User: How can a nanobody grip a site where greasy side chains, charges and exposed backbone lie close together? It has to cover the nonpolar parts while replacing the water it strips from the polar ones. The target is a putative enzyme from Eubacteriales.

Target sequence: MRLLSSKTSLRVRYSETDQMGIVYHANYLVWFEVGRSELFRELNLPYTQFEEQGLGLAVIEASCRYRKPSRYDDELVIITGIEHMSARGASFSYSVYREETLMAEGKTVHVFVDKDGRPANVRKFAIWQLLKPILEKQKNV

Starting nanobody: QVQLVESGGGLVQAGGSLRLSCAASGFTSPIYEMYWYRQAPGKEREWVAAINTRNGITEYADSVKGRFTISRDNAKNTVYLQMNSLKPEDTAVYYCYVRSVRDYWGQGTQVTVSA

Predicted structure:
């Protein structure tokens, strides 16, 4: 496993802009989700694999710091990384760039939950064998 | 402008050591990951080692684990590959690869390990 961050490219759609002609702030959170999903796919842990085991990754905190406005047809790159991961949850960082300009940055904090929405210990799930190497690398930092 | 300058390649006998360097300059955006790849004659380019520049996590290909060490000097924006216990099969052109907002490849440095 050679990637601990992912890059996701997208182009701003007209429907993502508001009356002022700039990207409506909530769409950055949608883009964070896109980046996070791609990160997991690159780790060979697509989110559907969690769902198949009755395991979810619930957002309990999200933040975004807006630096510069993005506009219709901007080409953006989302850099997504794991800040922390444990048997009970994970946190991620996001940076949104247009060319070399930082447009926004943010973080999300998650807990693993079972099918009933209750906190879960991922060690009790089959997917643990795929997550264990990642958790072990986090300890050595 | 972005530059990647590799150095430290050469000819060495089996069992010997070399240290490769890749100096990155001209970046206006953060460097997220730095990698070493290699390409032996007649073979496809293969990944060797990686380092995450934010948290220092390292990864190695199975063929080099325990013999090679990737490291980074944050102040100089330079990545190193310490290669110990070299074998003839380590003979290749070694490439620096840097992941930022855009991805960049170095020109490569030749490593030749004689029996």
């Amino acid at each position: 496993m050679r990637l601990l961050s992912s890059k996701t490219s997208l182009r701003v759609r007209y429907s993502e802009t508001d009356q002022m002609g700039i990207v409506y702030h909530a769409n950055y959170l949608v883009w964070f989700e896109v980046g996070r999903s791609e990160l997991f796919r690159e780790l060979n842990l697509p989110y559907t694999q969690f769902e198949e085991q009755g395991l979810g990754l619930a957002v309990i905190e999200a933040s975004c710091r807006y630096r510069k406005p993005s506009r219709y047809d901007d080409e953006l790159v989302i850099i997504t990384g794991i800040e922390h991961m444990s048997a009970r949850g994970a946190s991620f960082s996001y940076s949104v760039y247009r060319e070399e300009t930082l447009m926004a940055e943010g973080k999300t904090v998650h807990v693993f939950v079972d099918k009933d929405g209750r906190p879960a210990n991922v060690r009790k799930f089959a997917i643990w064998q795929l997550l264990k190497p990642i958790l072990e690398k986090q300890k050595n930092v | 402008q972005v530059q990647l300058v590799e150095s430290g390649g050469g000819l060495v006998q089996a069992g010997g050591s070399l240290r490769l360097s890749c100096a990155a300059s001209g970046f206006t955006s953060p460097i997220y990951e730095m990698y070493w790849y290699r390409q032996a004659p007649g073979k496809e380019r293969e990944w060797v080692a990686a380092i995450n520049t934010r948290n220092g996590i390292t990864e190695y290909a199975d063929s080099v684990k325990g013999r090679f060490t990737i490291s980074r000097d944050n102040a100089k924006n330079t990545v190193y590959l310490q290669m110990n216990s070299l074998k003839p099969e380590d003979t290749a052109v070694y490439y620096c690869y840097v992941r930022s907002v855009r991805d960049y490849w170095g020109q490569g440095t030749q490593v030749t390990v004689s029996a």

Advisor: The site spans the target's N-terminal segment, several strands with a connecting loop, and a helix near the C-terminus. Every structure and change in binding here is a computed prediction, with no measurement to confirm it. Numbering runs sequentially along each chain and follows no antibody scheme. Each round is compared with the incumbent, the best design so far.

User: What does the swap N55→V do in the binder's CDR2?

Advisor: Predicted binding is weaker. N55 rests against target V141, whereas valine only grazes that residue, I82 and E83. Binder V101 also loses contact with target V77. The branched side chain seems to fit this pose less well, and the starting design stays.

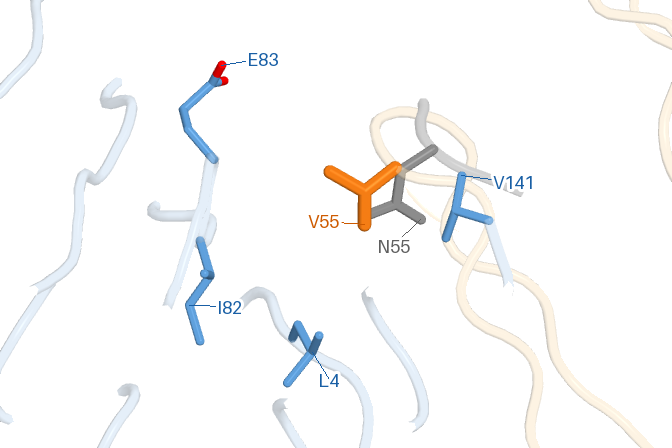
Binder N55→V near target L4, I82, E83 and V141, with the old side chain gray, the new one orange and target residues blue. The close-ups each come from a single predicted structure, whose polar contacts are dashed; the description keeps to bonds found in a majority of the models.

User: And Y35→Q in CDR1?

Advisor: That makes predicted binding much weaker. Y35 only brushes target R2 and L3, yet the glutamine variant has no reliable pose. Such light contacts do not explain the loss, though the ring may help support the binding surface.

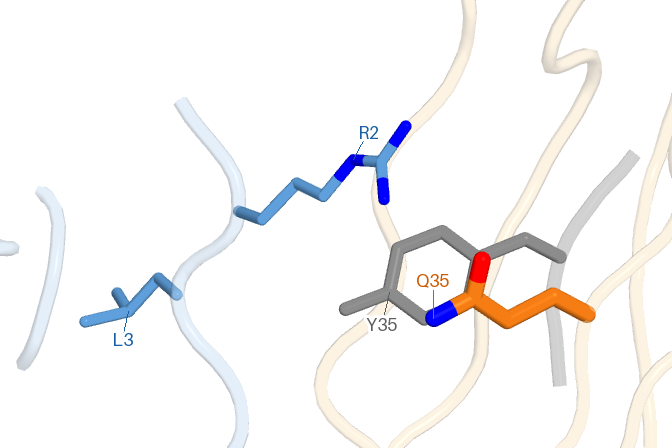
Binder Y35→Q beside target R2 and L3.

User: What about I57→V in CDR2 with R99→Q in CDR3?

Advisor: The pair gives weaker predicted binding. I57 lies against target L4, K137 and V141, and valine offers less nonpolar surface. R99 touches target K7, an awkward meeting of positive charges that glutamine would remove. With no dependable pose and both swaps made together, neither can be blamed alone.

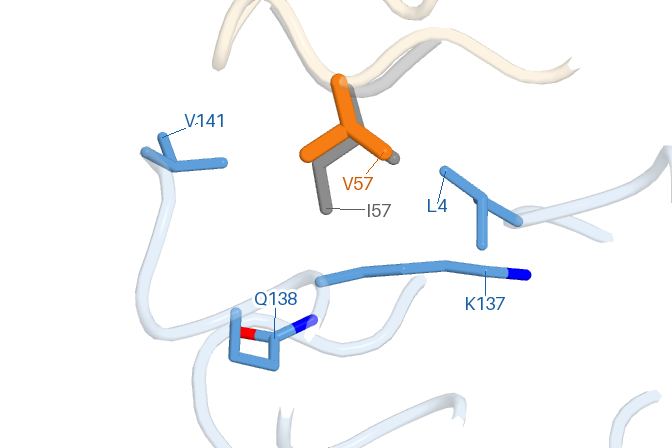
Binder I57→V, laid onto the earlier pose, near target L4, K137, Q138 and V141.

User: How do Y32→F in CDR1 and D103→G in CDR3 fare?

Advisor: Predicted binding becomes far weaker, and the pose is uncertain. Y32 sits against target I79 and hydrogen-bonds to target Y97, while D103 forms a salt bridge with target K7. Phenylalanine lacks the hydroxyl and glycine lacks the charge, so either loss could matter.

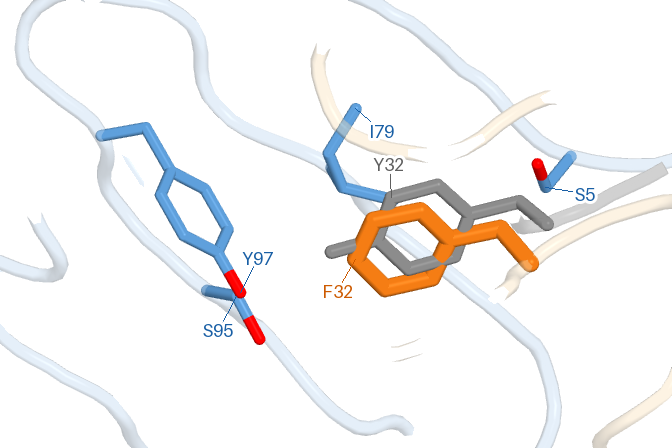
Binder Y32→F among target S5, I79, S95 and Y97.

User: Next is R54→H in CDR2.

Advisor: Predicted binding is much weaker. R54 makes a salt bridge with target E83 and a hydrogen bond to target S93. Histidine is shorter and usually neutral, so it probably cannot replace them, and no convincing pose emerges.

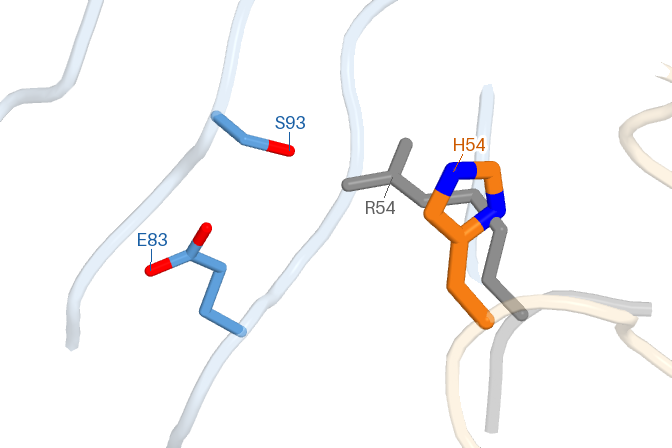
Binder R54→H near target E83 and S93.

User: What happens with I57→D?

Advisor: Far weaker predicted binding follows, without a trustworthy pose. Aspartate might pair with target K137, but isoleucine also covers target L4 and V141. Putting a charge against those greasy side chains likely costs more than any pairing returns.

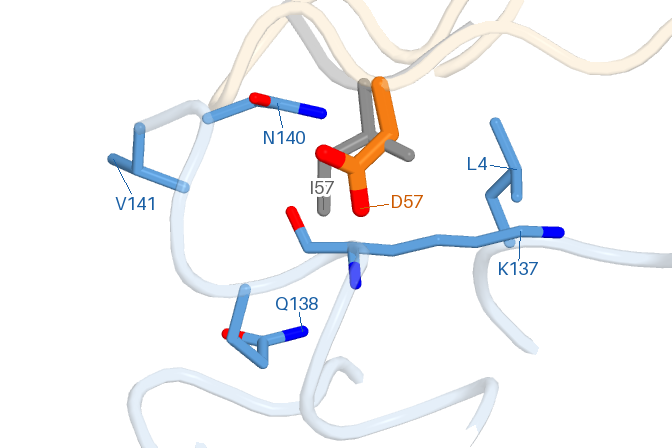
Binder I57→D near target L4, K137, Q138, N140 and V141.

User: And R99→E?

Advisor: Predicted binding is stronger. The arginine beside target K7 gives way to a glutamate that touches target M1 and hydrogen-bonds to its backbone. Binder Y32 and E33 also reach M1, and Y32 settles against target Y97, although E33 loses a hydrogen bond to target S5. Reversing the charge plausibly turns repulsion from this basic segment into attraction. This design becomes the incumbent.

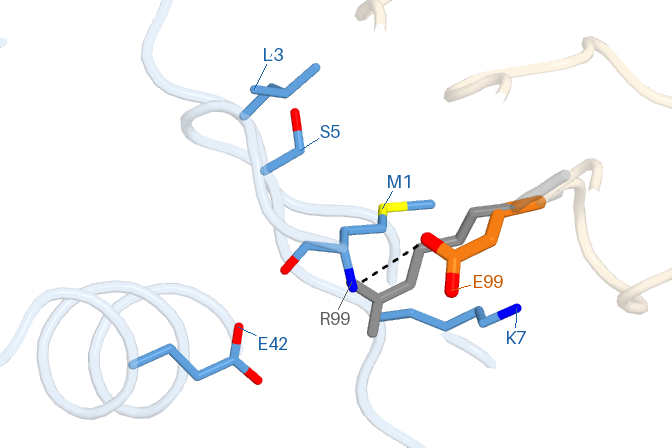
Binder R99→E near target M1, L3, S5, K7 and E42.

User: On that incumbent, what comes of T28→S in CDR1 together with N55→V?

Advisor: Together they make predicted binding stronger, and both carry forward. The pose shifts. T28 hydrogen-bonds to target E100, whereas S28 lies against target L102. N55, by now bonded to the backbone of target L3, becomes a valine that contacts target L4 and Q138 and makes a backbone-to-backbone hydrogen bond with K139. Binder S29 trades its bond to E100 for one to target Y97.

Since N55→V alone weakens predicted binding in the starting design, its value seems to depend on the surrounding sequence and pose. This round cannot divide the credit.

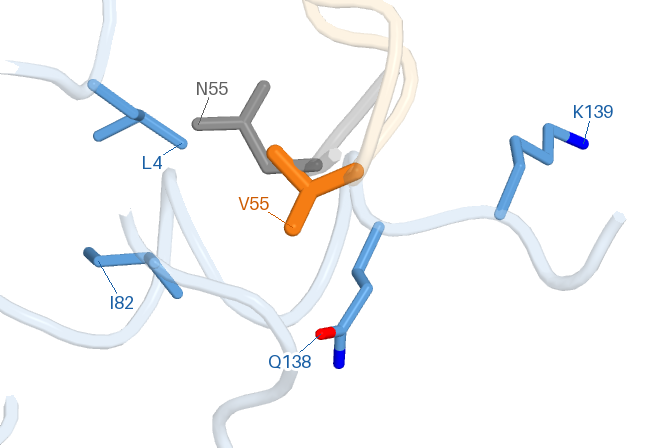
Binder N55→V, with the old binder laid onto the new pose, near target L4, I82, Q138 and K139.

User: What about E33→Y in CDR1 with Y104→F at the end of CDR3?

Advisor: Predicted binding turns much weaker, with no reliable pose. E33 lies along target R2 and L3, hydrogen-bonding to the backbone of L3, L4 and S5 and to the S5 side chain. A bulky ring is unlikely to reproduce a carboxylate's network. Y104 merely skims target E100, so E33→Y is the likelier cause, though it is not isolated.

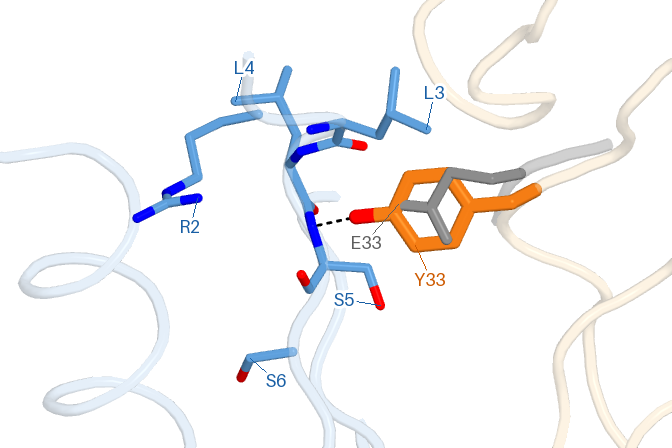
Binder E33→Y beside target R2, L3, L4, S5 and S6.

User: How does T53→V in CDR2 do?

Advisor: It yields stronger predicted binding and joins the incumbent. Neither side chain keeps a steady contact with the target, so the effect appears indirect. Elsewhere, binder A50 gains contact with target L3, N52 exchanges packing against L3 for a hydrogen bond to its backbone, and S28 bonds to target Y97. Binder E33 and V55 give up contacts with target L4. Replacing a hydroxyl with a methyl may change how the loop settles.

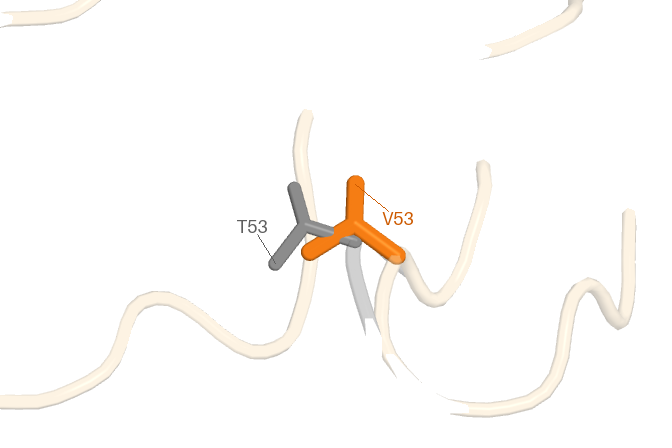
Binder T53→V, with no target residue close enough to be drawn.

User: And R54→W?

Advisor: Predicted binding is far weaker. Tryptophan still leans on target E83 but cannot form arginine's salt bridge. Nearby, binder V55 and I57 leave target I134 and P133 for other neighbours. Bulk apparently does not substitute for charge here.

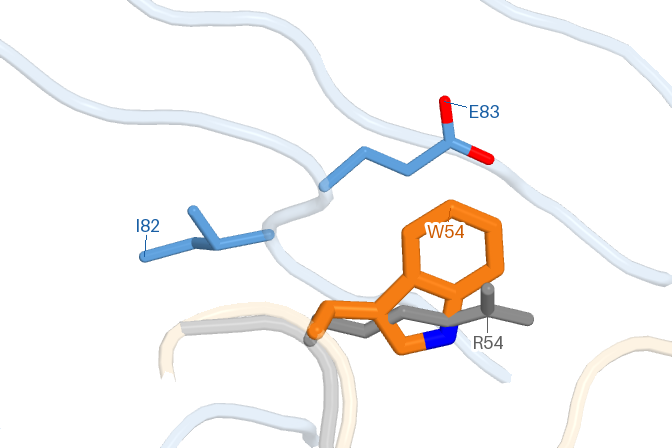
Binder R54→W beside target I82 and E83.

User: What of Y35→Q combined with S100→D in CDR3?

Advisor: The result is much weaker predicted binding. In the incumbent, Y35 rests on target M1 and hydrogen-bonds to its backbone, but glutamine scarcely reaches M1 or R2. D100 keeps serine's backbone bond to target K7, while binder Y32 loses its hydrogen bond to target S93. The earlier round with Y35→Q alone points toward the missing ring, without clearing the aspartate.

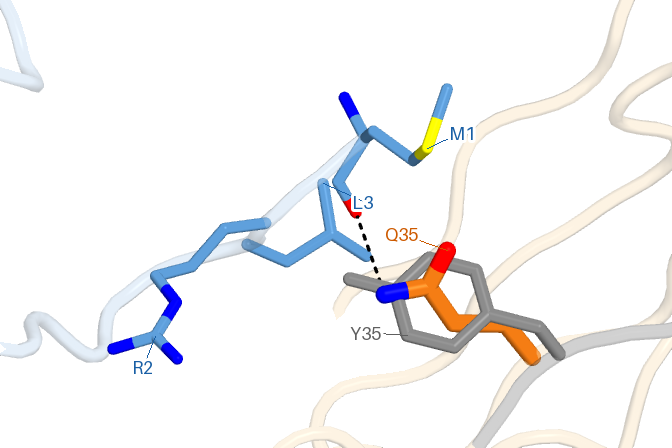
Binder Y35→Q near target M1, R2 and L3.

User: How about R54→H with G56→N, both in CDR2?

Advisor: These leave predicted binding far weaker. Histidine hardly meets target I82 and E83, and the salt bridge disappears. G56 only brushes target K137, whereas asparagine contacts target V141. Binder E59 gains a salt bridge with K137, but V55 and I57 lose target I134 and P133. The outcome matches R54→H alone, so the effect of G56→N remains unclear.

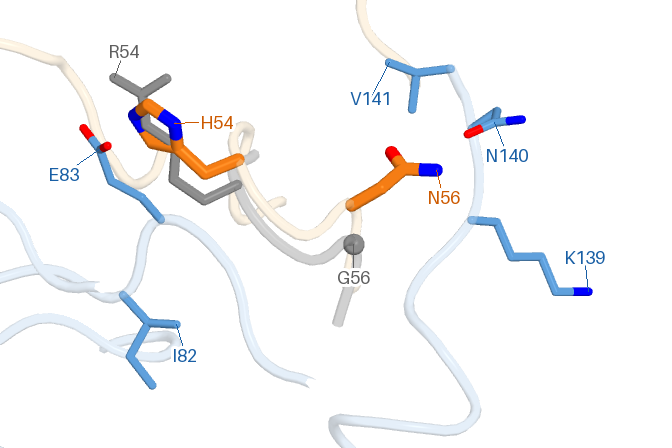
Binder R54→H and G56→N near target I82, E83, K139, N140 and V141.

User: What does S28→T do?

Advisor: Predicted binding is essentially unchanged, and the incumbent keeps serine. Both side chains hydrogen-bond to target Y97, so the extra methyl seems unimportant. This hints that valine 55 drives the earlier paired gain, although the background has since changed.

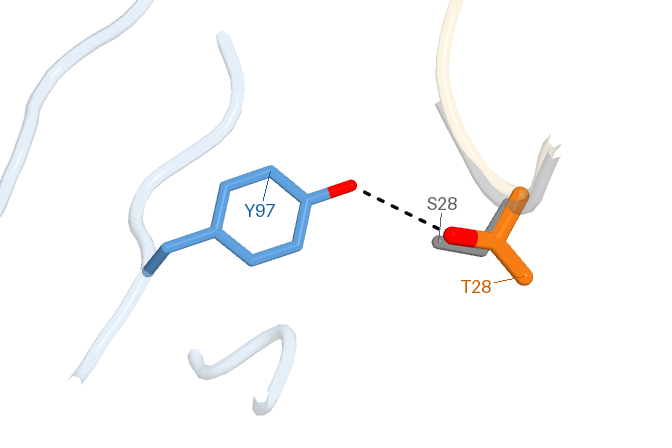
Binder S28→T beside target Y97.

User: And R54→K with V55→Y?

Advisor: Predicted binding is much weaker, and no dependable pose is found. Lysine keeps the charge that pairs R54 with target E83, but it is shorter and lacks arginine's flat bonding group. Tyrosine may crowd the spot where V55 meets target I134. Either swap could be responsible.

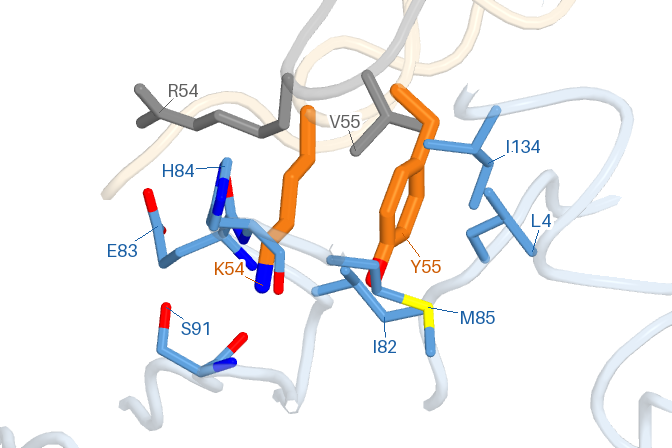
Binder V55→Y and R54→K, laid onto the earlier pose, near target L4, I82, E83, H84, M85, S91 and I134.

User: Which design is best overall?

Advisor: The one carrying T28→S, T53→V, N55→V and R99→E. Its predicted binding is far stronger than the starting design's, and its interface is modelled with confidence.

Final nanobody: QVQLVESGGGLVQAGGSLRLSCAASGFSSPIYEMYWYRQAPGKEREWVAAINVRVGITEYADSVKGRFTISRDNAKNTVYLQMNSLKPEDTAVYYCYVESVRDYWGQGTQVTVSA

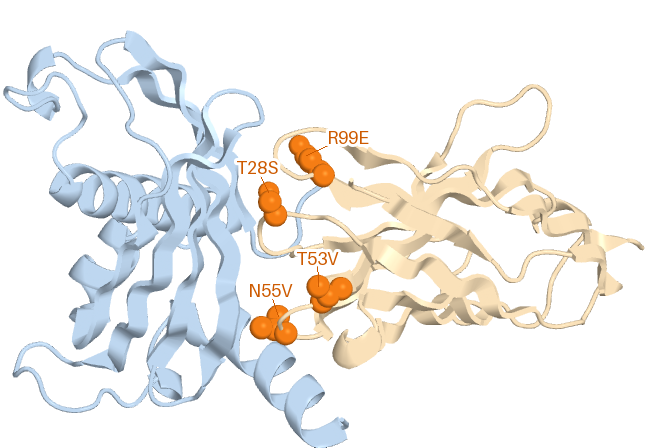
The whole final complex, with the target pale blue, the binder pale orange and side chains that differ from the start as orange spheres.

User: So what does this target want from a binder?

Advisor: The predictions favor acidic side chains facing its basic N-terminal segment. Binder E99 ends up forming salt bridges with target R2 and K7, and E33 hydrogen-bonds along the exposed backbone. Binder Y35 and W47 cover target M1, while the backbone of S100 and V101 holds K7.

On the strands, they favor arginine at binder position 54 against target E83, and a small hydroxyl side chain, serine or threonine, at 28 against target Y97. Binder Y32 spreads over target I79 to G81 and bonds to S93, though it is never swapped alone. At the helix, binder V55 and I57 supply compact nonpolar surface against target I134, with I57 also reaching P133 and L4. Valine at 53 seems to help indirectly.

The predictions argue against arginine at binder position 99, aspartate at 57, glutamine at 35, and histidine or tryptophan at 54. With less certainty, because the evidence comes from paired swaps, they also disfavor tyrosine at 33 or 55.